Our target today is a CSD domain-containing protein from Thermoplasmata, and its sequence, possibly one domain of the protein, is this: MNDRLRELLNPVVGLCRDCEEELKDKMKCAMCGRDLYSYEGKVYECPICGNFYCSECWEKMEGHEIYKGVIKRWFEKRNYGFIKSKKFRKDVFIHADDADFIPEVGEKVEFEVEDTDRGPRARKIRKAK
The binder we start from is a minibinder of 89 residues: QPPPPPGEPIYIEAEFRSLDRLESFLRQLRADPEFRVRIKDLERPGGKGSYRNLVIFIIDRNTGQEYYLWVRVYYSSSEEARLRRIIRQ

Backbone model:
């Protein structure tokens, strides 16, 4: 190793005897397997699992947090309503176009959330068990 | 395990406890005419605990020896703009 570089890194550095293969494996997209060292797009680390993803795969996974709630109000003739959820201070807006069932007050639901300038809006809404 | 032959990359792990330490290291590295330096920032959206992983690619211009530094730096979330400036240099 270059002597100047060694001096700059002392004392914060250990040469990792086995880390070449580990670092190479970390720098592969956990979804598609592409090499992330050469990938020109942004690279993302999942803060939960620690895997790395190319931006193309990361965007496919974005917005997948699932929330639970109960339909609080439903305006049948207008095809919209509101979900009460412990995770949100405001009720979450629901439109019939985003549900795969006919919404009813009291129904337990699971949903994704999109933040809008009018507040949280539920997407991909389905009945909960 | 023997060191890789000249021309094969050397992989190094490094940890910096603050942006001050990372910035000092990068300033000295970038100022040295023997080295070419490039940084790949690894985005960490929504992460808890304030750290960032970076890959610092270094070429020794005299020998052609390549180094990949896997770097973790700890910083305050209020220092995000400063971190981005340090990397962009």
């Amino acid at each position: 190793m270059n002597d100047r570089l060694r001096e700059l890194l002392n004392p914060v550095v250990g040469l990792c005897r086995d880390c070449e293969e580990e670092l190479k494996d970390k720098m592969k997209c956990a979804m598609c397997g592409r090499d992330l060292y050469s990938y020109e797009g942004k690279v993302y680390e999942c803060p939960i699992c620690g895997n790395f993803y190319c931006s193309e795969c990361w965007e496919k996974m974005e917005g997948h947090e699932i929330y639970k709630g109960v339909i609080k109000r439903w305006f049948e003739k207008r095809n919209y309503g509101f979900i009460k959820s412990k995770k949100f201070r405001k009720d979450v807006f629901i439109h019939a176009d985003d549900a795969d069932f006919i919404p009813e007050v009291g129904e337990k639901v699971e949903f994704e959330v999109e933040d809008t300038d009018r507040g949280p809006r539920a997407r991909k809404i389905r009945k909960a068990k | 395990q023997p060191p890789p032959p000249p021309g094969e990359p050397i992989y190094i792990e490094a940890e910096f406890r603050s942006l001050d330490r990372l910035e000092s290291f990068l300033r000295q590295l970038r100022a040295d005419p023997e080295f070419r330096v490039r940084i790949k920032d690894l985005e960490r959206p929504g992460g808890k605990g304030s750290y960032r992983n970076l890959v610092i690619f270094i070429i020794d211009r005299n020998t052609g020896q390549e180094y990949y530094l896997w770097v973790r730096v700890y910083y305050s979330s209020s220092e995000e703009a400063r971190l981005r400036r340090i990397i962009r240099q």

Let's look at the site first. On the target, one greasy patch comes from the helix residues Leu5, Leu8 and Leu9, with Met1, Asn2 and Arg4 close by. A second region brings together Leu23, Lys24, Lys26 and Met27 with Tyr37 and Phe52. Along one edge runs a strand, Val43 to Glu45, with Lys42 just before it. So the surface mixes oily patches with charges of both signs.

The binder answers with Phe25, Phe35, Ile58 and Tyr67 near the leucines, and with Tyr11, Val55 and Trp70 over the second region. Its loop residues Glu43 and Arg44 pair with Lys42 and Glu45. We change the binder only, and each mutation is tried on the best design so far. Every structure here is a computed model, and each change in binding is a prediction, not a measurement.

Our first step is E43D, and it is predicted to impair binding. In the starting design, the loop residue Glu43 forms a salt bridge with the target's Lys42, packs against Tyr44, and shares backbone hydrogen bonds with Val43 and Glu45. Asp keeps the negative charge but is one carbon shorter, so it probably reaches Lys42 less well. The model finds no dependable pose for the variant, so we can't see which contacts survive. The start remains the current lead.

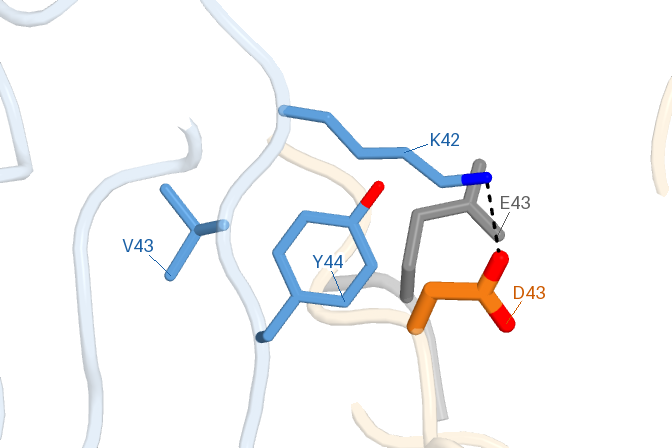
E43D in close-up, with the old side chain gray, the new one orange, and the target's Lys42, Val43 and Tyr44 blue. The close-ups each come from a single predicted structure, whose polar contacts are dashed; the text goes by what most predictions agree on, which may be fewer bonds.

Next come three mutations together, Y11I + L29F + G46R, and the calculation disfavors the set. Tyr11, on the first strand, lies against the target's Glu20, Leu23, Lys24 and Tyr37. Leu29, on the helix, only brushes Leu5 and Leu8, and Gly46 sits in a loop near Pro47. Y11I gives up an aromatic ring in the middle of a busy cluster, which may be part of the cost. But the three arrive as a group, the variant's pose is unreliable, and we can't divide the blame. The current lead doesn't change.

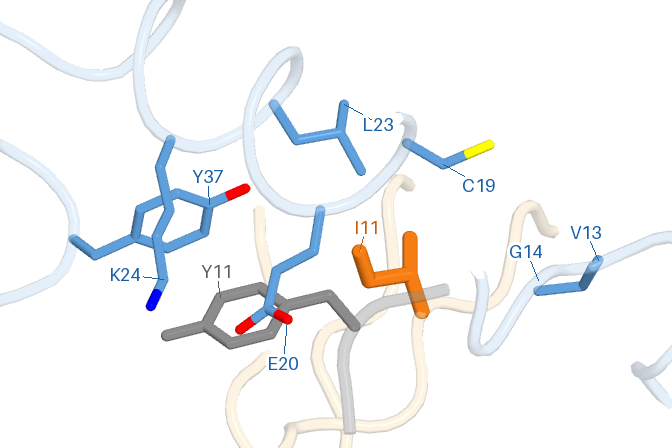
Y11I in close-up, with the target's Val13, Gly14, Cys19, Glu20, Leu23, Lys24 and Tyr37.

The following step is I10L + A14T + I58R, and its predicted affinity is lower than the lead's. Ile10 has no lasting contact with the target, and Ala14 just grazes Val12 and Val13. Ile58, on the third strand, is the one with a clear job: it packs on the target's Leu5. I58R would put a positive charge where an oily side chain meets a leucine, a plausible source of trouble. Still, the new interface isn't modelled with confidence, and the mutations aren't separated. We stay with the starting design.

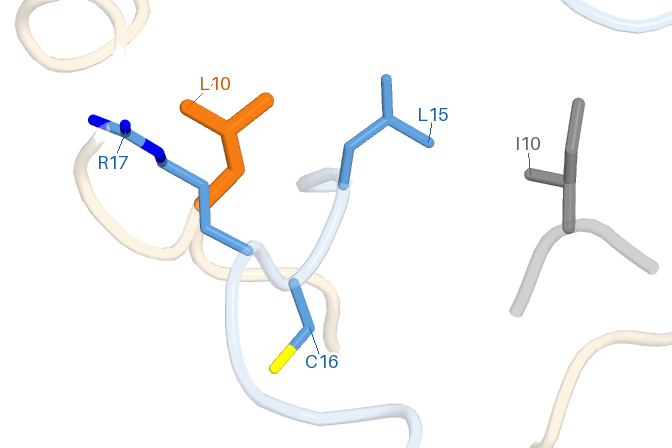
I10L in close-up, the variant laid onto the earlier design's pose, with the target's Leu15, Cys16 and Arg17.

Now a single mutation, Y67F, which is predicted to be neutral. Tyr67, on the fourth strand, packs on the target's Met1 and Leu5, and its side chain hydrogen-bonds to the backbone of Asn2. Phe has the same ring without the hydroxyl. In the model it keeps Leu5 but loses both the hydrogen bond and the contact with Met1. The aromatic ring on Leu5 may supply most of what this position offers. A tie doesn't displace the current lead, so Tyr67 stays.

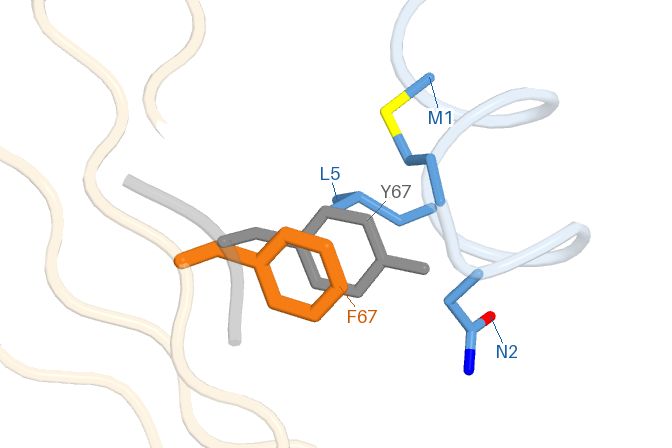
Y67F in close-up, with the target's Met1, Asn2 and Leu5.

Y11L + Y67M + W70M is our next step, and it is predicted to impair binding severely. All three positions are aromatic and all three touch the target: Tyr11 and Tyr67 as we've seen, and Trp70 against Leu23, Lys26, Met27 and Phe52. The replacements are oily but have no rings, so the surface loses three flat, broad side chains at once. That loss probably matters, although no reliable pose shows us how, and we can't say which position hurts most. The lead is unchanged.

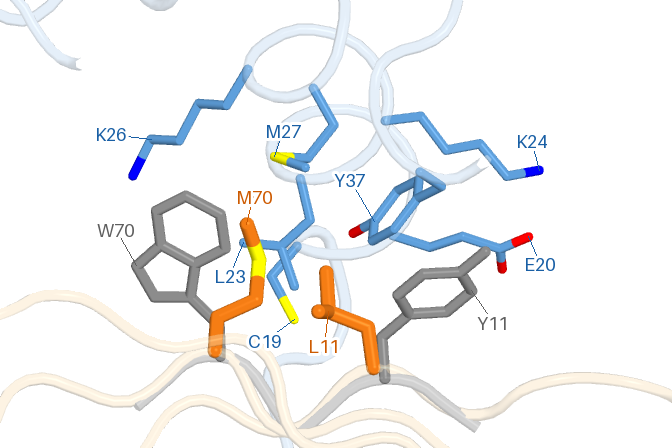
Y11L and W70M in close-up, the variant laid onto the earlier design's pose, with the target's Cys19, Glu20, Leu23, Lys24, Lys26, Met27 and Tyr37.

Then comes F57Y, and here the predicted affinity is higher. Residue 57 is on the third strand, and neither the old Phe nor the new Tyr makes a steady contact with the target in these models. The mutation adds one hydroxyl to the ring, and the contacts don't explain why that helps. We carry it forward anyway: the current lead is now the starting design with Tyr57.

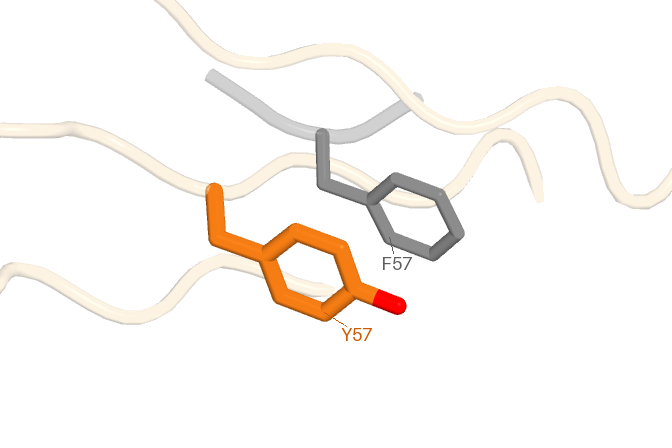
F57Y in close-up, with no target residue near enough to be drawn.

On that new lead we try Y11F + I12T + S77Y, which is predicted to be deleterious. Phe11 still sits against the target's Glu20, Lys24 and Tyr37 but no longer touches Leu23. Thr12 trades the contact that Ile12 has with Leu9 for one with Met1. Tyr77, in a loop, picks up a new contact with the target's Lys90. The swap of Ile for the smaller, more polar Thr beside a leucine is a reasonable suspect, but the step doesn't isolate it. The lead with Tyr57 holds.

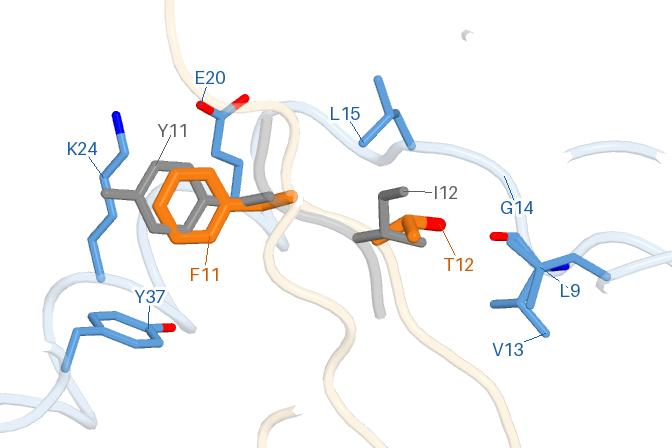
Y11F and I12T in close-up, with the target's Leu9, Val13, Gly14, Leu15, Glu20, Lys24 and Tyr37.

We return to position 70 with W70F alone, and the calculation favors it. Trp70 packs on the target's Leu23, Lys26, Met27 and Phe52, and Phe70 packs on exactly the same four. The list of contacts therefore can't account for the gain. Perhaps the smaller ring simply fits this pocket more comfortably. Phe70 joins Tyr57 in the current lead.

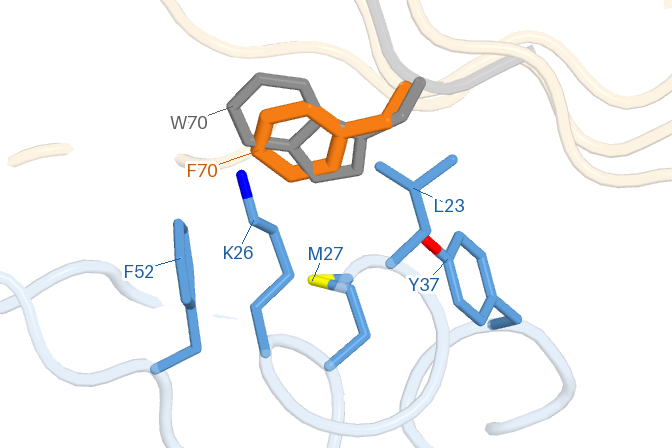
W70F in close-up, with the target's Leu23, Lys26, Met27, Tyr37 and Phe52.

The next step combines E43D + I58E + Y67K, and it is predicted to be strongly deleterious. Asp43 is the shortened acid from our opening step, facing Lys42 again. I58E and Y67K both put charged side chains where the lead has Ile and Tyr resting on the target's Leu5. Burying charge against a leucine is usually costly, and that may be the main problem. With three mutations and no trustworthy pose, it remains a guess. The lead keeps Glu43, Ile58 and Tyr67.

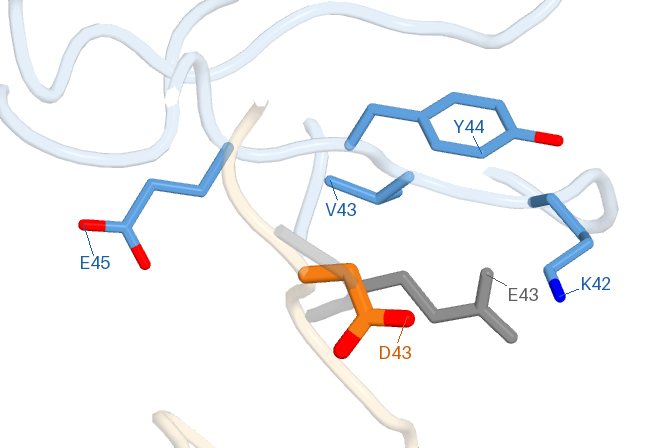
E43D in close-up, the variant laid onto the earlier design's pose, with the target's Lys42, Val43, Tyr44 and Glu45.

A single mutation follows, A14V, and it is predicted to impair binding. Ala14, on the first strand, lies lightly against the target's Val12 and Val13. Val14 makes firmer contact, with Leu9 and Val12, and elsewhere Lys40 gains a hydrogen bond to the backbone of Gly41. On paper that looks like more interface, not less. The bulkier side chain may crowd a tight spot, but the contacts themselves don't show it. Ala14 stays in the lead.

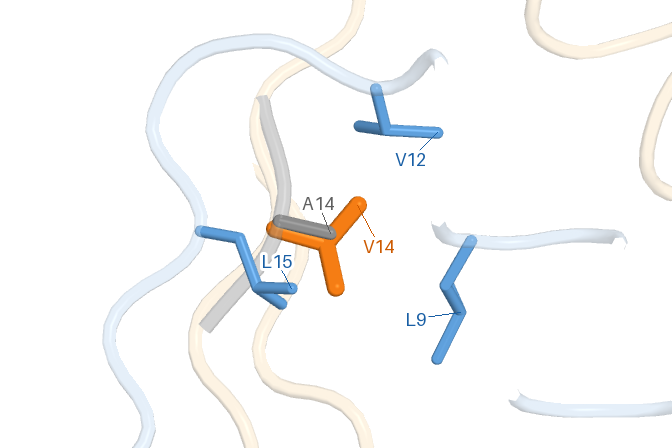
A14V in close-up, the old binder laid onto the new pose, with the target's Leu9, Val12 and Leu15.

We move to the second strand for K40R, which the calculation disfavors. The side chain of Lys40 hydrogen-bonds to the backbone of the target's Tyr39 and packs on Val43. Arg40 does both of these things and also reaches the backbone of Leu36. The charge is the same and the hydrogen bonding looks richer, so the contacts leave this result unexplained. Lys40 remains.

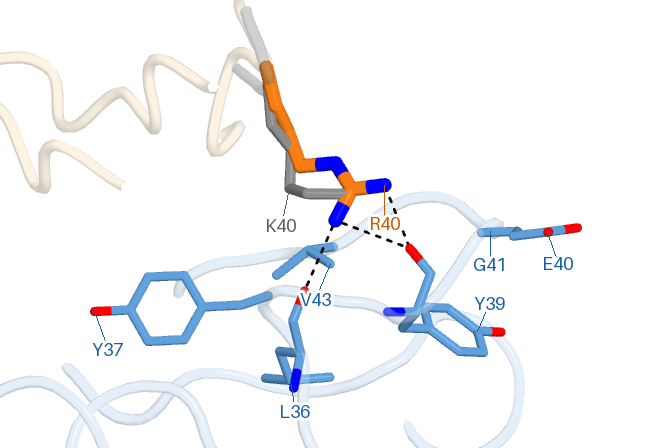
K40R in close-up, with the target's Leu36, Tyr37, Tyr39, Glu40, Gly41 and Val43.

L29F now gets a step to itself, and its predicted affinity is lower. Leu29, on the helix, packs on the target's Leu8; the larger Phe29 touches Leu5, Leu8 and Leu9. Its neighbors shift, though. Ile12 loses Leu9, Phe25 gives up Leu8 for Val12, and Phe35 exchanges Asn2 for Leu8. The likely reading is that a bigger ring gains its own contacts by disturbing a helix face that is already well packed. The lead keeps Leu29.

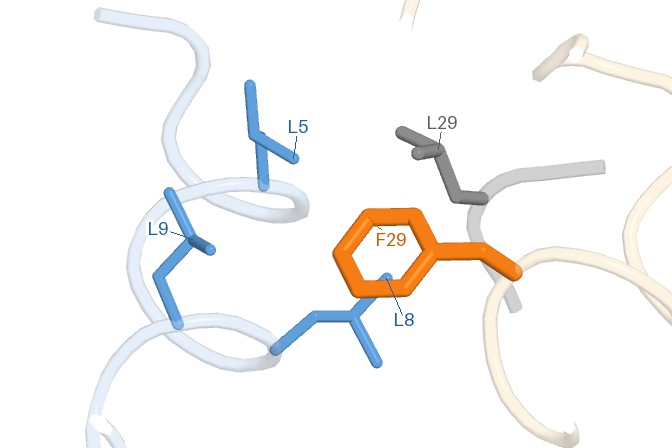
L29F in close-up, with the target's Leu5, Leu8 and Leu9.

Back at position 40 we try K40L, and it is predicted to be far worse than the lead. Leu40 packs on the target's Leu36 and Val43, but it can't hydrogen-bond to the backbone of Tyr39 as Lys40 does. Other contacts change too: Tyr57 now meets Tyr37 and Tyr68 meets Met27, while Tyr11 loses Tyr37, Leu42 loses Met27, and Glu13 loses its salt bridge with Lys26. Losing the polar group at position 40 probably contributes to the drop. Lys40 stays put.

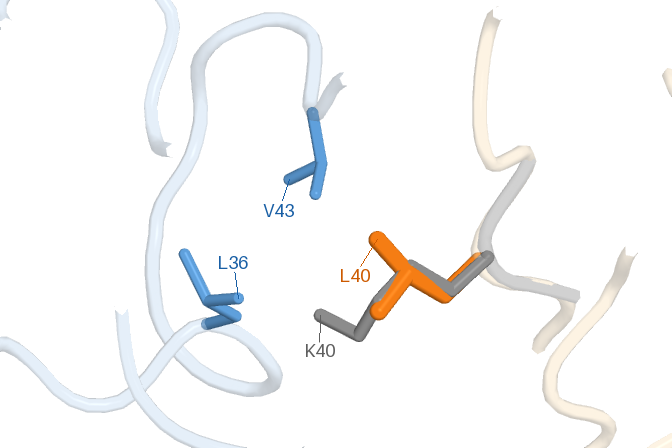
K40L in close-up, the old binder laid onto the new pose, with the target's Leu36 and Val43.

On the third strand, the next mutation is N53Q, and the calculation disfavors it heavily. Asn53 hydrogen-bonds with the target's Glu45. Gln carries the same amide on a side chain one carbon longer, and the model can't place it reliably. The extra length may spoil a close fit with Glu45. Asn53 is retained.

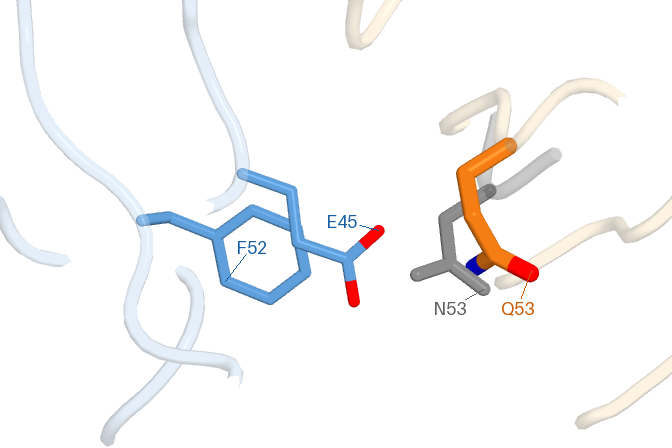
N53Q in close-up, with the target's Glu45 and Phe52.

Then three mutations at polar positions, E13W + R44H + N53K, and together they are predicted to impair binding badly. In the current lead, Glu13 forms a salt bridge with the target's Lys26 and packs on Leu23. Arg44 forms one with Glu45, and Asn53 hydrogen-bonds with that same glutamate. E13W removes a negative charge that faces a lysine, which is an obvious loss. The pose is too uncertain to show what the other two do, so the blame stays shared. Nothing is carried forward.

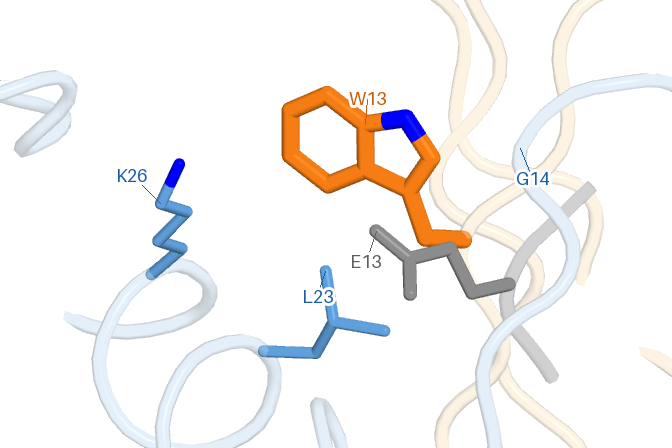
E13W in close-up, with the target's Gly14, Leu23 and Lys26.

Another trio follows, F35E + V55D + D60E, and it too is predicted to be much worse. Phe35 packs on the target's Asn2, Arg4 and Leu5; Val55 packs on Tyr37; Asp60 hydrogen-bonds with Asn2. Two of these mutations replace oily side chains with acids, and the third lengthens an acid that is already there. Giving up the oily contacts with Leu5 and Tyr37 is the likeliest cost, though there's no confident pose to confirm it. The lead stands.

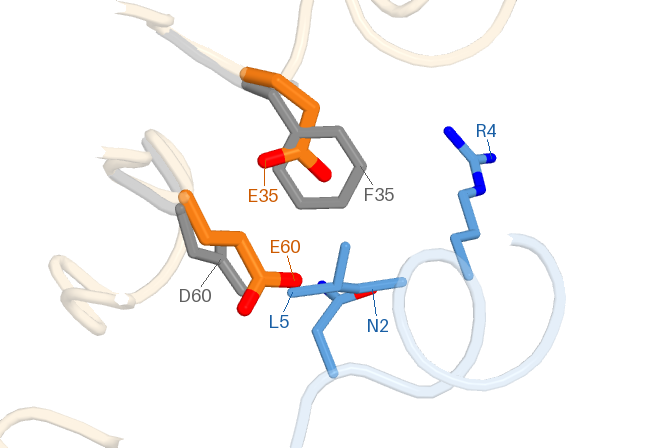
F35E and D60E in close-up, the variant laid onto the earlier design's pose, with the target's Asn2, Arg4 and Leu5.

Our next step is R21Q + Q28E + Y68R, and it is predicted to improve binding. On the helix, Arg21 has no steady contact, whereas the side chain of Gln21 hydrogen-bonds to the backbone of the target's Pro11. Gln28 packs on Leu8; Glu28 keeps that and adds a salt bridge with Arg4. On the fourth strand, Arg68 packs on Tyr37 just as Tyr68 does. Nearby, Tyr57 now hydrogen-bonds to the backbone of Tyr37, and Lys40 to that of Leu36. An acid facing Arg4 makes good sense, but the three mutations share the credit. All three enter the lead.

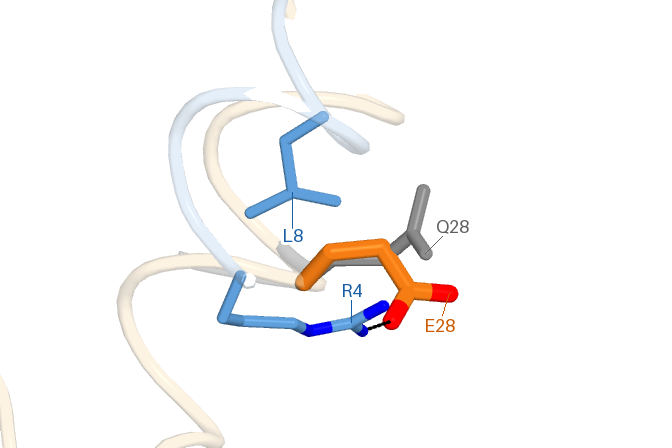
Q28E in close-up, the old binder laid onto the new pose, with the target's Arg4 and Leu8.

That is where the run ends, and this lead is the best design overall. It carries F57Y, W70F, R21Q, Q28E and Y68R, and its predicted affinity is far higher than the starting design's. Here is its sequence: QPPPPPGEPIYIEAEFRSLDQLESFLRELRADPEFRVRIKDLERPGGKGSYRNLVIYIIDRNTGQEYRLFVRVYYSSSEEARLRRIIRQ

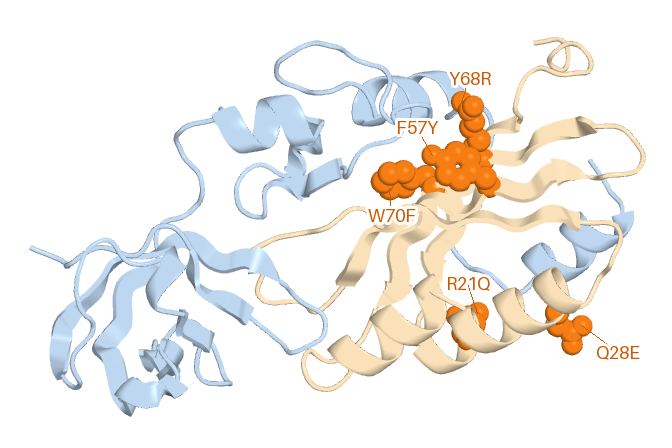
The whole final complex, with the target pale blue, the binder pale orange, and the side chains that differ from the start shown as orange spheres.

So what does this target want from a binder, as far as the predictions go? Around Leu5, Leu8 and Leu9, they favor oily and aromatic side chains: Phe25, Phe35, Ile58 and Tyr67. Charge at 35, 58 or 67 appears only in groups that do worse, so avoiding it is sensible but not proven position by position. At 67, Phe does about as well as Tyr. Bulk has limits here, since Phe at 29 and Val at 14 are each disfavored on their own.

Over Leu23, Met27 and Phe52, position 70 wants a ring, and Phe is preferred to Trp; Met is tried only in a losing group. At position 11, Tyr is the safe choice, because Ile, Leu and Phe all come in combinations that lose.

The polar positions look exacting. Asn53 facing Glu45 should stay, as even Gln is heavily disfavored. Lys40 should stay too: Arg is worse and Leu much worse. Keep Glu43 opposite Lys42, where the shorter Asp is disfavored. Glu13 opposite Lys26 and Arg44 opposite Glu45 make sense by charge, though neither is tested alone.

Finally, Tyr is favored at 57, and Gln21, Glu28 and Arg68 are favored as a set. The broad lesson is to match oil with oil and charge with opposite charge, and to be wary of counting contacts, because several mutations here gain contacts and are still predicted to bind less well.